# Side-chain swaps in a minibinder against an H-type lectin domain-containing protein

The target was an H-type lectin domain-containing protein from Roseobacteraceae.

Target sequence: MRNTTFRSQRTGVAQGDVEVFSEFDSGGSMWTGSGGRERRLNVRFDHPFRAIPAVQVTASLMDMHQDTAHRSELVAENISETGFDVVFRTWSDSRVARVRAAWMAIGDLPFEDDWDVE

Starting binder sequence: GIKEREVRLKLDIRKGLVSALMNRVSQELARVGGGVSVSADWGDDGPPDDDDRVIEPVDLTLYVPEDIDVDLEALAAKVRAIYEEVVREADQ

Predicted structure:
């Protein structure tokens, strides 16, 4: 069981869902190729945090070929007050049709922040 | 939809440095605007490995949303400068 409590009105949560890539229909190298492959997408927060937030990323969709090894790394990198990168990596003979990622960022809001009005 | 312009570079680099390159390139792209993305394809086989000293071509593609006002030629030059810096630092 897990409880989530905001300690003050200066803490906020931002959330989203992004398509990292979709290469099945296009025949892109995530689906048709091999070797080291990376897709990296910069995500910007609608409003900046006051300090570097904590960010968690998880796959909301991971569509991989049934006949190859499932090799995937999905992480957040370059986390700042204004955004972060969603990064997907694969390698060797893995074939990946598409990936969507859900993300959540938690951190301190600016004192005059946008979230207390909404 | 979303329309994007592409910038393509082919850069010879040690496979162990690709992650550092992508990190540095992405930091520069974050200054350009949201929604800019980068892809990299390198080598035929093997897991990501920071110690791999084999130099191979890496195909980088930058995807820049149509509504971002940036000079693509200048952006490519900045990315190439970052690449040169990464390679130079690794020789230290």
């Amino acid at each position: 069981m897990r409880n989530t409590t905001f300690r003050s009105q200066r803490t906020g949560v931002a959330q989203g869902d992004v398509e990292v890539f979709s290469e099945f229909d296009s025949g892109g190298s995530m689906w048709t190729g091999s070797g080291g492959r990376e897709r990296r997408l910069n995500v910007r927060f609608d409003h900046p945090f006051r300090a570097i937030p904590a960010v968690q990323v998880t796959a909301s969709l991971m569509d991989m070929h049934q006949d190859t090894a499932h090799r995937s790394e999905l992480v957040a990198e370059n986390i700042s007050e204004t955004g972060f990168d969603v990064v997907f990596r694969t390698w060797s003979d893995s074939r990946v049709a598409r990936v969507r990622a859900a993300w959540m960022a938690i951190g301190d809001l600016p004192f005059e922040d946008d979230w207390d009005v909404e | 939809g979303i329309k994007e312009r592409e910038v393509r570079l082919k850069l010879d680099i040690r496979k162990g440095l690709v992650s550092a390159l992508m990190n540095r390139v992405s930091q520069e792209l974050a200054r350009v605007g949201g929604g800019v993305s980068v892809s990299a394809d390198w080598g035929d086989d093997g897991p990501p490995d920071d110690d791999d000293r084999v130099i191979e071509p890496v195909d980088l593609t930058l995807y820049v949303p149509e509504d971002i006002d940036v000079d693509l030629e200048a952006l490519a030059a900045k990315v190439r400068a970052i690449y040169e810096e990464v390679v130079r630092e690794a020789d230290q």

All structures here were computed rather than measured, so every effect on binding is a prediction.

## G35N and S39P

In the binder's second strand, G35 grazed target L41 and N42, and S39 lay against target R39. With G35N and S39P, the binder was predicted to bind worse. No reliable pose emerged. Proline lacks an amide hydrogen and may have distorted the strand, though either swap could have been responsible.

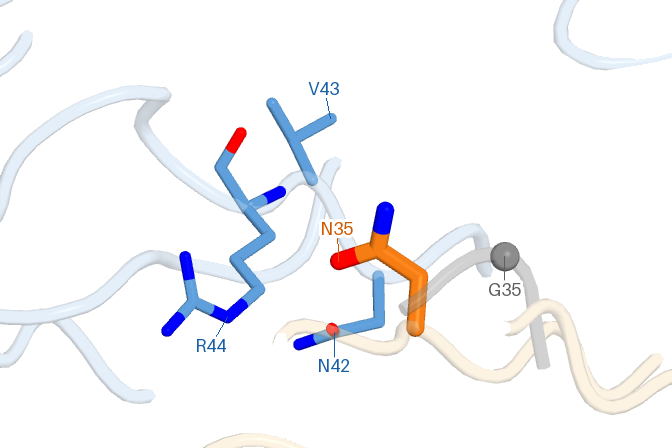
G35N near target N42, V43 and R44, with the old side chain gray, the new one orange and target residues blue. Only one of the repeated predictions is pictured each time, with dashes for its possible hydrogen bonds; the description keeps to bonds found in a majority of the models.

## A40F and D41Y

On the same strand, A40 paired its backbone with target E38, while D41 hydrogen-bonded to target S29, rested on R37 and formed a salt bridge with R39. A40F with D41Y likely disfavored complex formation, and strongly. The model could not place this variant with confidence, perhaps because the aromatic rings crowded the paired strands.

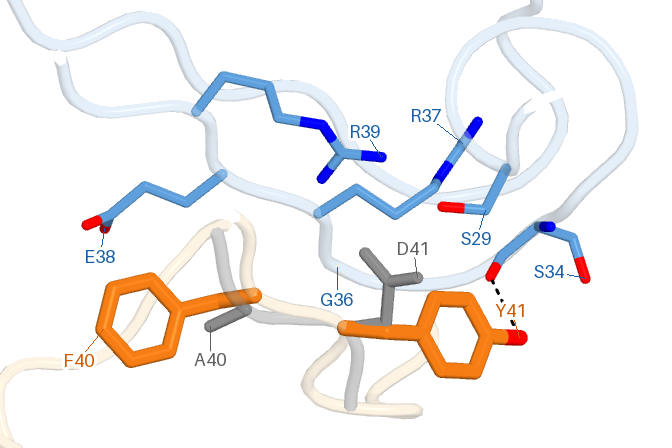
A40F and D41Y near target S29, R37, E38 and R39.

## S37E and A40M

S37E replaced a strand serine that leaned on target L41, and A40M the alanine paired with target E38. Modelling suggested poorer binding. The pose was uncertain, but both side chains had lengthened where space may have been scarce.

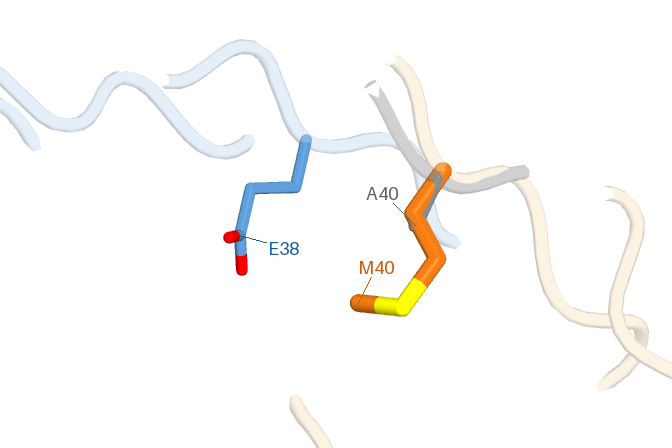
A40M beside target E38.

## D41T and W42H

D41T removed the aspartate bridging to target R39. W42H replaced a tryptophan that shared backbone hydrogen bonding with target G36 and covered G36, R37 and E38. For this variant, predicted binding strength shrank sharply. No dependable complex was obtained, plausibly because histidine offered much less surface than tryptophan.

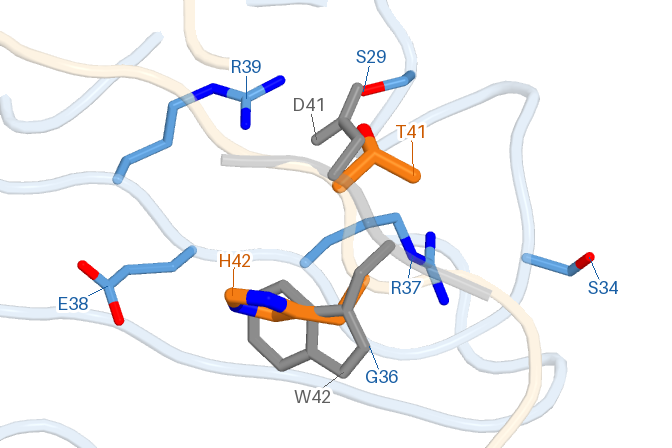
D41T and W42H near target S29, G36, R37, E38 and R39.

## M22K and Q27Y

In the binder's first helix, M22 rested against target E38 and Q27 hydrogen-bonded to target N78. The M22K and Q27Y variant was classed as strongly affinity-reducing in the prediction. Its placement was unresolved. Lysine might have complemented E38, but could also have been repelled by the target's nearby arginines.

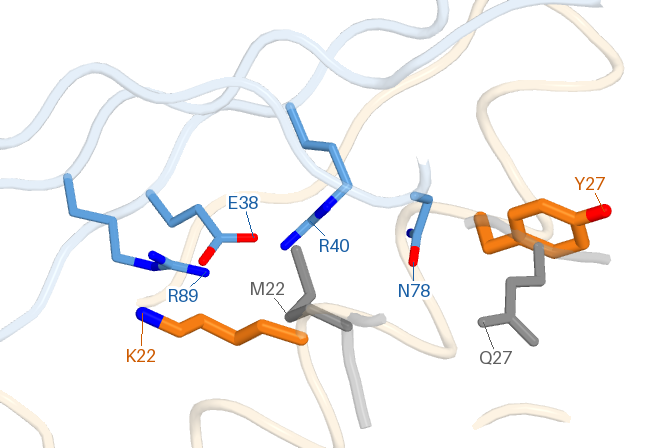
M22K and Q27Y near target E38, R40, N78 and R89.

## S26A and A30S

Further along the helix, S26 lay against target R40 and hydrogen-bonded to D85, while A30 made a backbone hydrogen bond to target R44. Predicted affinity after S26A and A30S was reduced. No trustworthy pose resulted. Alanine could not donate a side-chain hydrogen bond to D85, a possible cause.

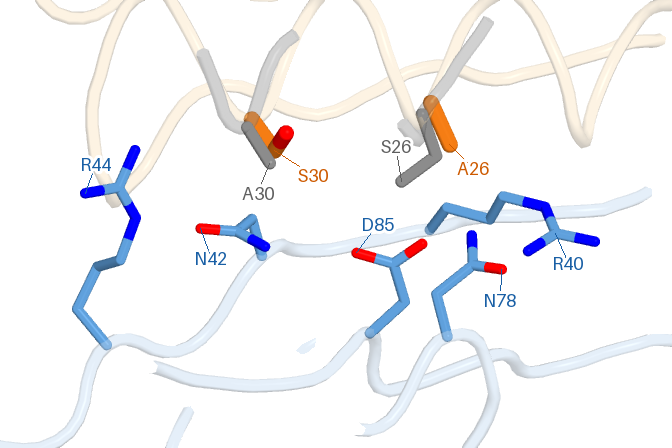
S26A and A30S near target R40, R44 and D85.

## G46A and P48Y

In the loop after the second strand, G46 brushed target W91, and P48 had no lasting contact. With G46A and P48Y, the binder was expected to bind about equally well. A46 made no consistent contact, while Y48 hydrogen-bonded to target E73 and R89 and lay against R89. These additions brought no evident benefit, and the starting design remained the incumbent.

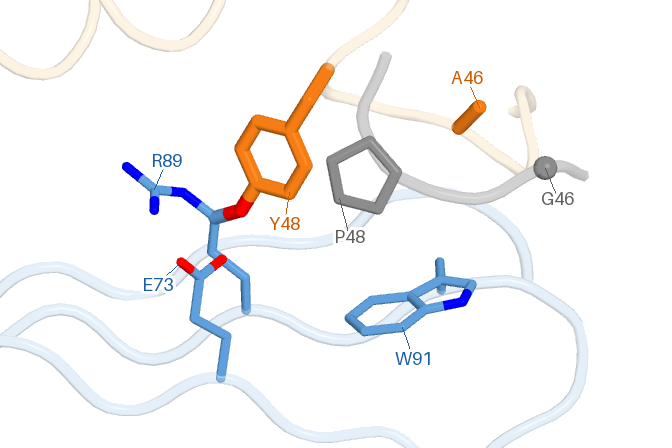
G46A and P48Y near target E73, R89 and W91.

## M22Y and S26K

M22Y changed the helix residue resting on target E38, and S26K the one engaging target R40 and D85. The pair likely disfavored complex formation. The pose could not be established, though lysine would have brought length and positive charge close to R40.

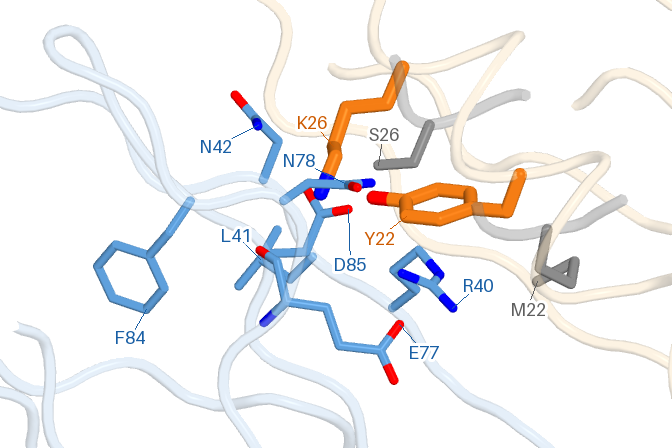
M22Y and S26K, laid onto the earlier design's pose, near target R40, N42, N78 and D85.

## S26Q and S39D

S26Q altered the helix contact with target R40 and D85, and S39D the strand contact with target R39. Modelling suggested much poorer binding, with no credible pose. Glutamine may have been too long, and aspartate, although complementary to arginine in charge, is a poor strand former.

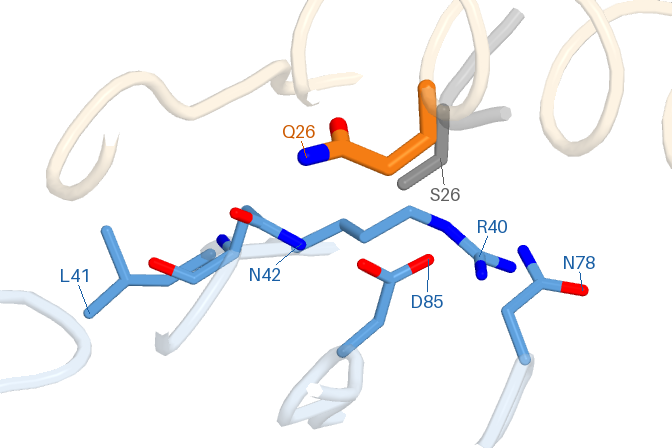
S26Q near target R40, N42 and D85.

## N23F and S26R

N23F replaced a helix asparagine hydrogen-bonded to target E77 and N78, and S26R the serine bonded to D85. Computed binding strength fell steeply, and the binder had no well-defined placement. Phenylalanine could not reproduce the side-chain hydrogen bonds, and arginine may have crowded target R40.

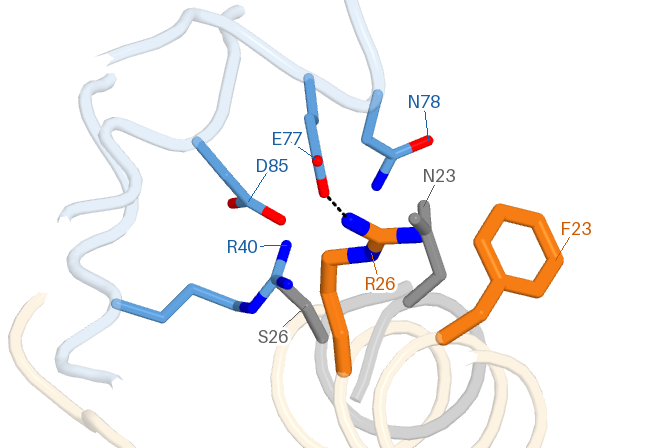
N23F and S26R near target R40, E77, N78 and D85.

## D44H and P48F

In the loop, D44 skimmed target S34, G35 and S92, while P48 made no persistent contact. D44H with P48F was predicted to be roughly affinity-neutral and was not retained. H44 only brushed target G35 and G36, and F48 found no steady partner, suggesting that these side chains contributed little.

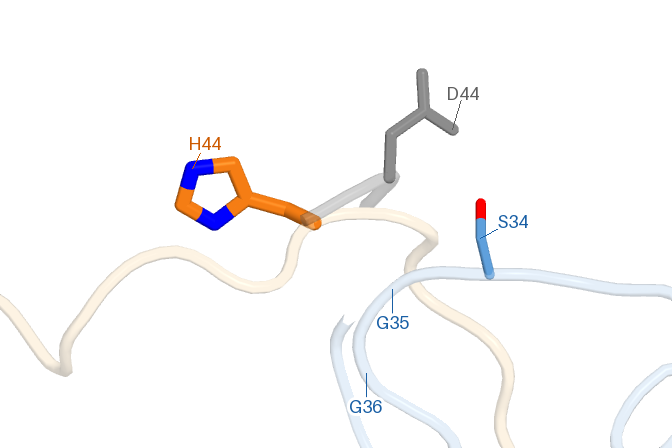
D44H near target S34, G35 and G36.

## L9F and G43P

L9, in the first strand, had no stable target contact, and G43, at the start of the loop, grazed target S34, G35 and G36. Predicted affinity after L9F and G43P was greatly improved, and this variant became the incumbent. F9 still made no regular contact, and P43 only brushed target G35. However, binder D44 gained backbone pairing with target G36, and binder D45 settled against target S92. Proline may have stiffened the loop in a useful shape, or phenylalanine may have stabilized the fold; their effects were not separated.

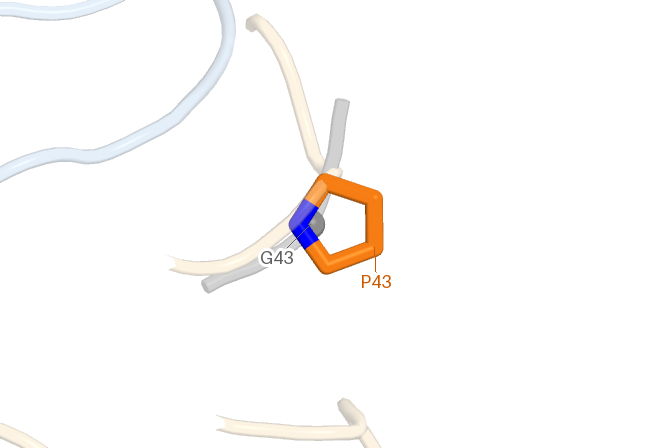
G43P, with no target residue close enough to be drawn.

## G35Q and W42Y

Binder G35 lightly touched target L41 and N42, and W42 covered target G36 through E38. With G35Q and W42Y, the binder was predicted to bind worse than the incumbent. Y42 kept its backbone pairing and contact with G36 but no longer covered R37 or E38. Q35 grazed only L41, and binder V36 lost its backbone pairing with target N42. Both ends of the strand thus appeared to loosen.

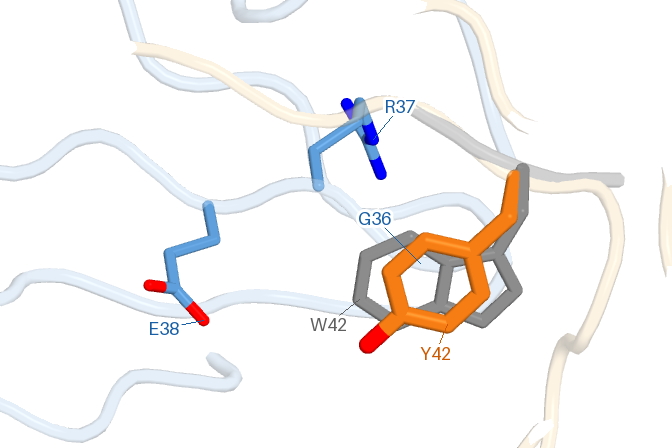
W42Y beside target G36, R37 and E38.

## S19T and V36A

Helix residue S19 hydrogen-bonded to target R89, and strand residue V36 paired with target N42. S19T with V36A likely left complex formation about unaffected, so the incumbent stood. Both of those bonds disappeared, as did the bonds to target N78 from the binder's N23 backbone and Q27, and the D41 salt bridge. Binder E4 and S37 now engaged target R39, and A30 met target N42, so gains may have offset losses.

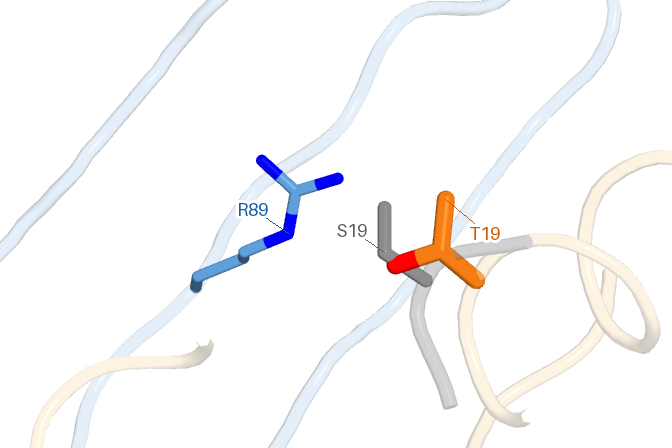
S19T near target R89.

## S26F and S37Q

S26F replaced the helix serine beside target R40 and D85, and S37Q the strand serine against target L41. Modelling suggested far poorer binding. No convincing pose was found. Phenylalanine probably fitted badly in the polar site, although the longer glutamine could also have interfered.

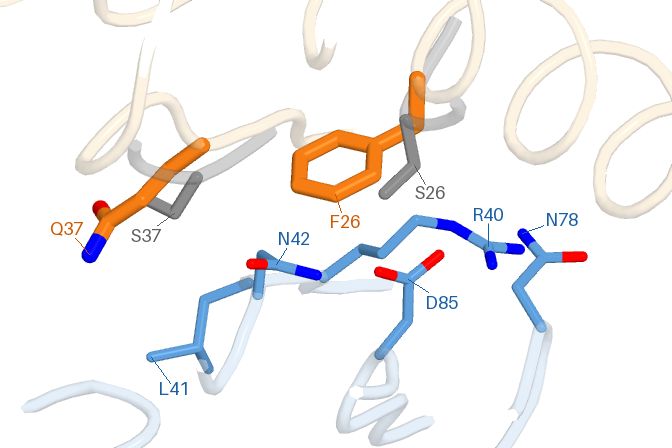
S26F and S37Q near target R40, L41, N42 and D85.

## V36T and D41T

V36 paired with target N42, and D41 contacted target S29, R37 and R39. For the V36T and D41T variant, predicted binding strength grew, making it the incumbent. T36 kept the pairing, and T41 kept S29 and R37 but gave up the salt bridge. Binder E4 instead bridged to target R39, S37 hydrogen-bonded to it, and binder G35 paired with target N42. The bonds from binder S19 to target R89 and from Q27 to target N78 were lost. Threonine's preference for strands may have helped, and its acceptance at position 41 pointed to W42H as the likelier liability in the earlier D41T variant.

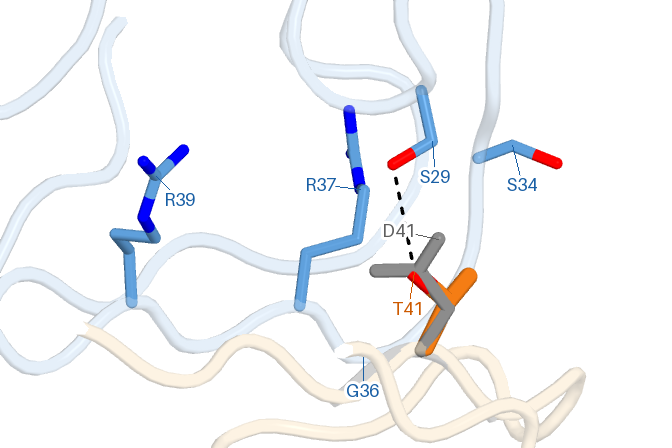
D41T near target S29, R37 and R39.

## S19L and A40V

S19 now only grazed target R40 and R89, while A40 still paired with target E38. S19L with A40V was predicted to be affinity-reducing. V40 preserved the pairing, and L19 brushed target E38 and R89, so the contacts did not explain the decline. Leucine may have been ill-suited to charged surroundings, or position 40 may again have lacked room.

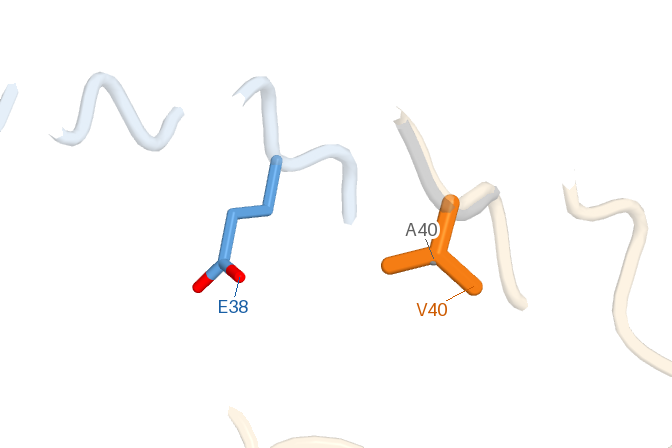
A40V beside target E38.

## S19D and S26N

S19 sat loosely near target R40 and R89, and S26 engaged target R40 and D85. Predicted affinity after S19D and S26N improved, and both swaps were kept. N26 preserved those contacts and added side-chain and backbone hydrogen bonds to target N42. Binder T36 also bonded further with N42, while M22 and V38 lost their packing against target R40. D19 lay near the like-charged target E38, making the network around N26 the more plausible source of the gain, though neither swap was tested alone.

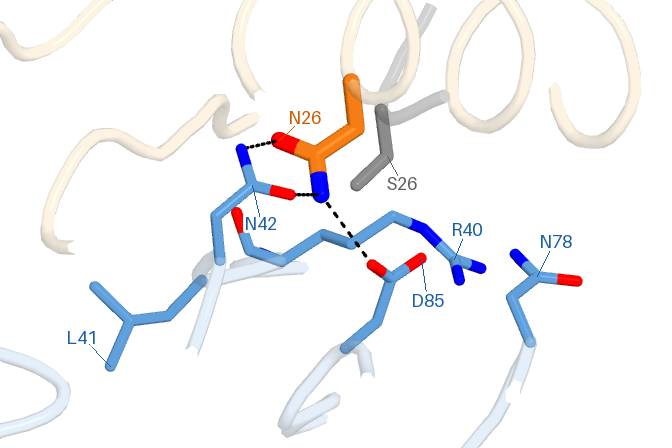
S26N near target R40, N42 and D85.

## The final design and the target's preferences

The best design carried L9F, S19D, S26N, V36T, D41T and G43P. It had a confidently modelled interface and was predicted to bind far better than the starting design.

Final binder sequence: GIKEREVRFKLDIRKGLVDALMNRVNQELARVGGGTSVSATWPDDGPPDDDDRVIEPVDLTLYVPEDIDVDLEALAAKVRAIYEEVVREADQ

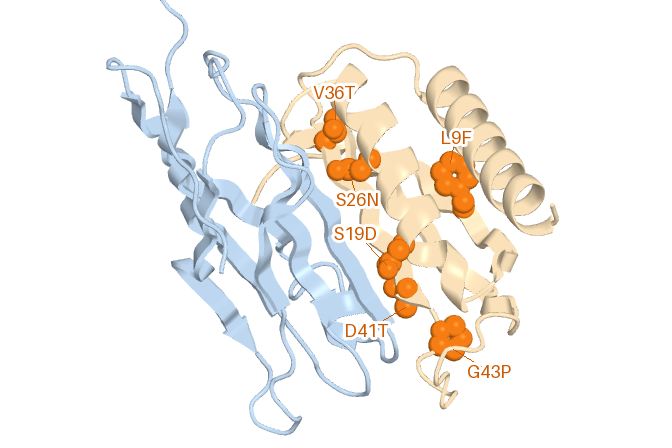
The final complex, with the target pale blue, the binder pale orange and the side chains that differ from the start as orange spheres.

The predictions favored a binder strand, residues 35 to 42, paired with the backbone of target G36, E38, R40 and N42. Preferred side chains were mostly compact: glycine at 35, serine at 37 and 39, alanine at 40, and threonine at 36 and 41. Tryptophan at 42 supplied a broad surface over target G36 to E38, while binder E4 provided a counter-charge for target R39.

On the helix, the favored arrangement placed methionine at 22 against target E38, asparagine at 23 toward target R40 and N78, and a short polar residue at 26, preferably asparagine, between target R40, N42 and D85. Phenylalanine at 9 and proline at 43 were favored together despite little direct contact, whereas aromatic residues at 48 added no clear benefit.

Because all swaps came in pairs, individual preferences remained inferences. With that limit, the predictions argued against long, bulky or nonpolar residues at 26, enlargement at 35, 37 or 40, proline or aspartate at 39, and smaller rings at 42.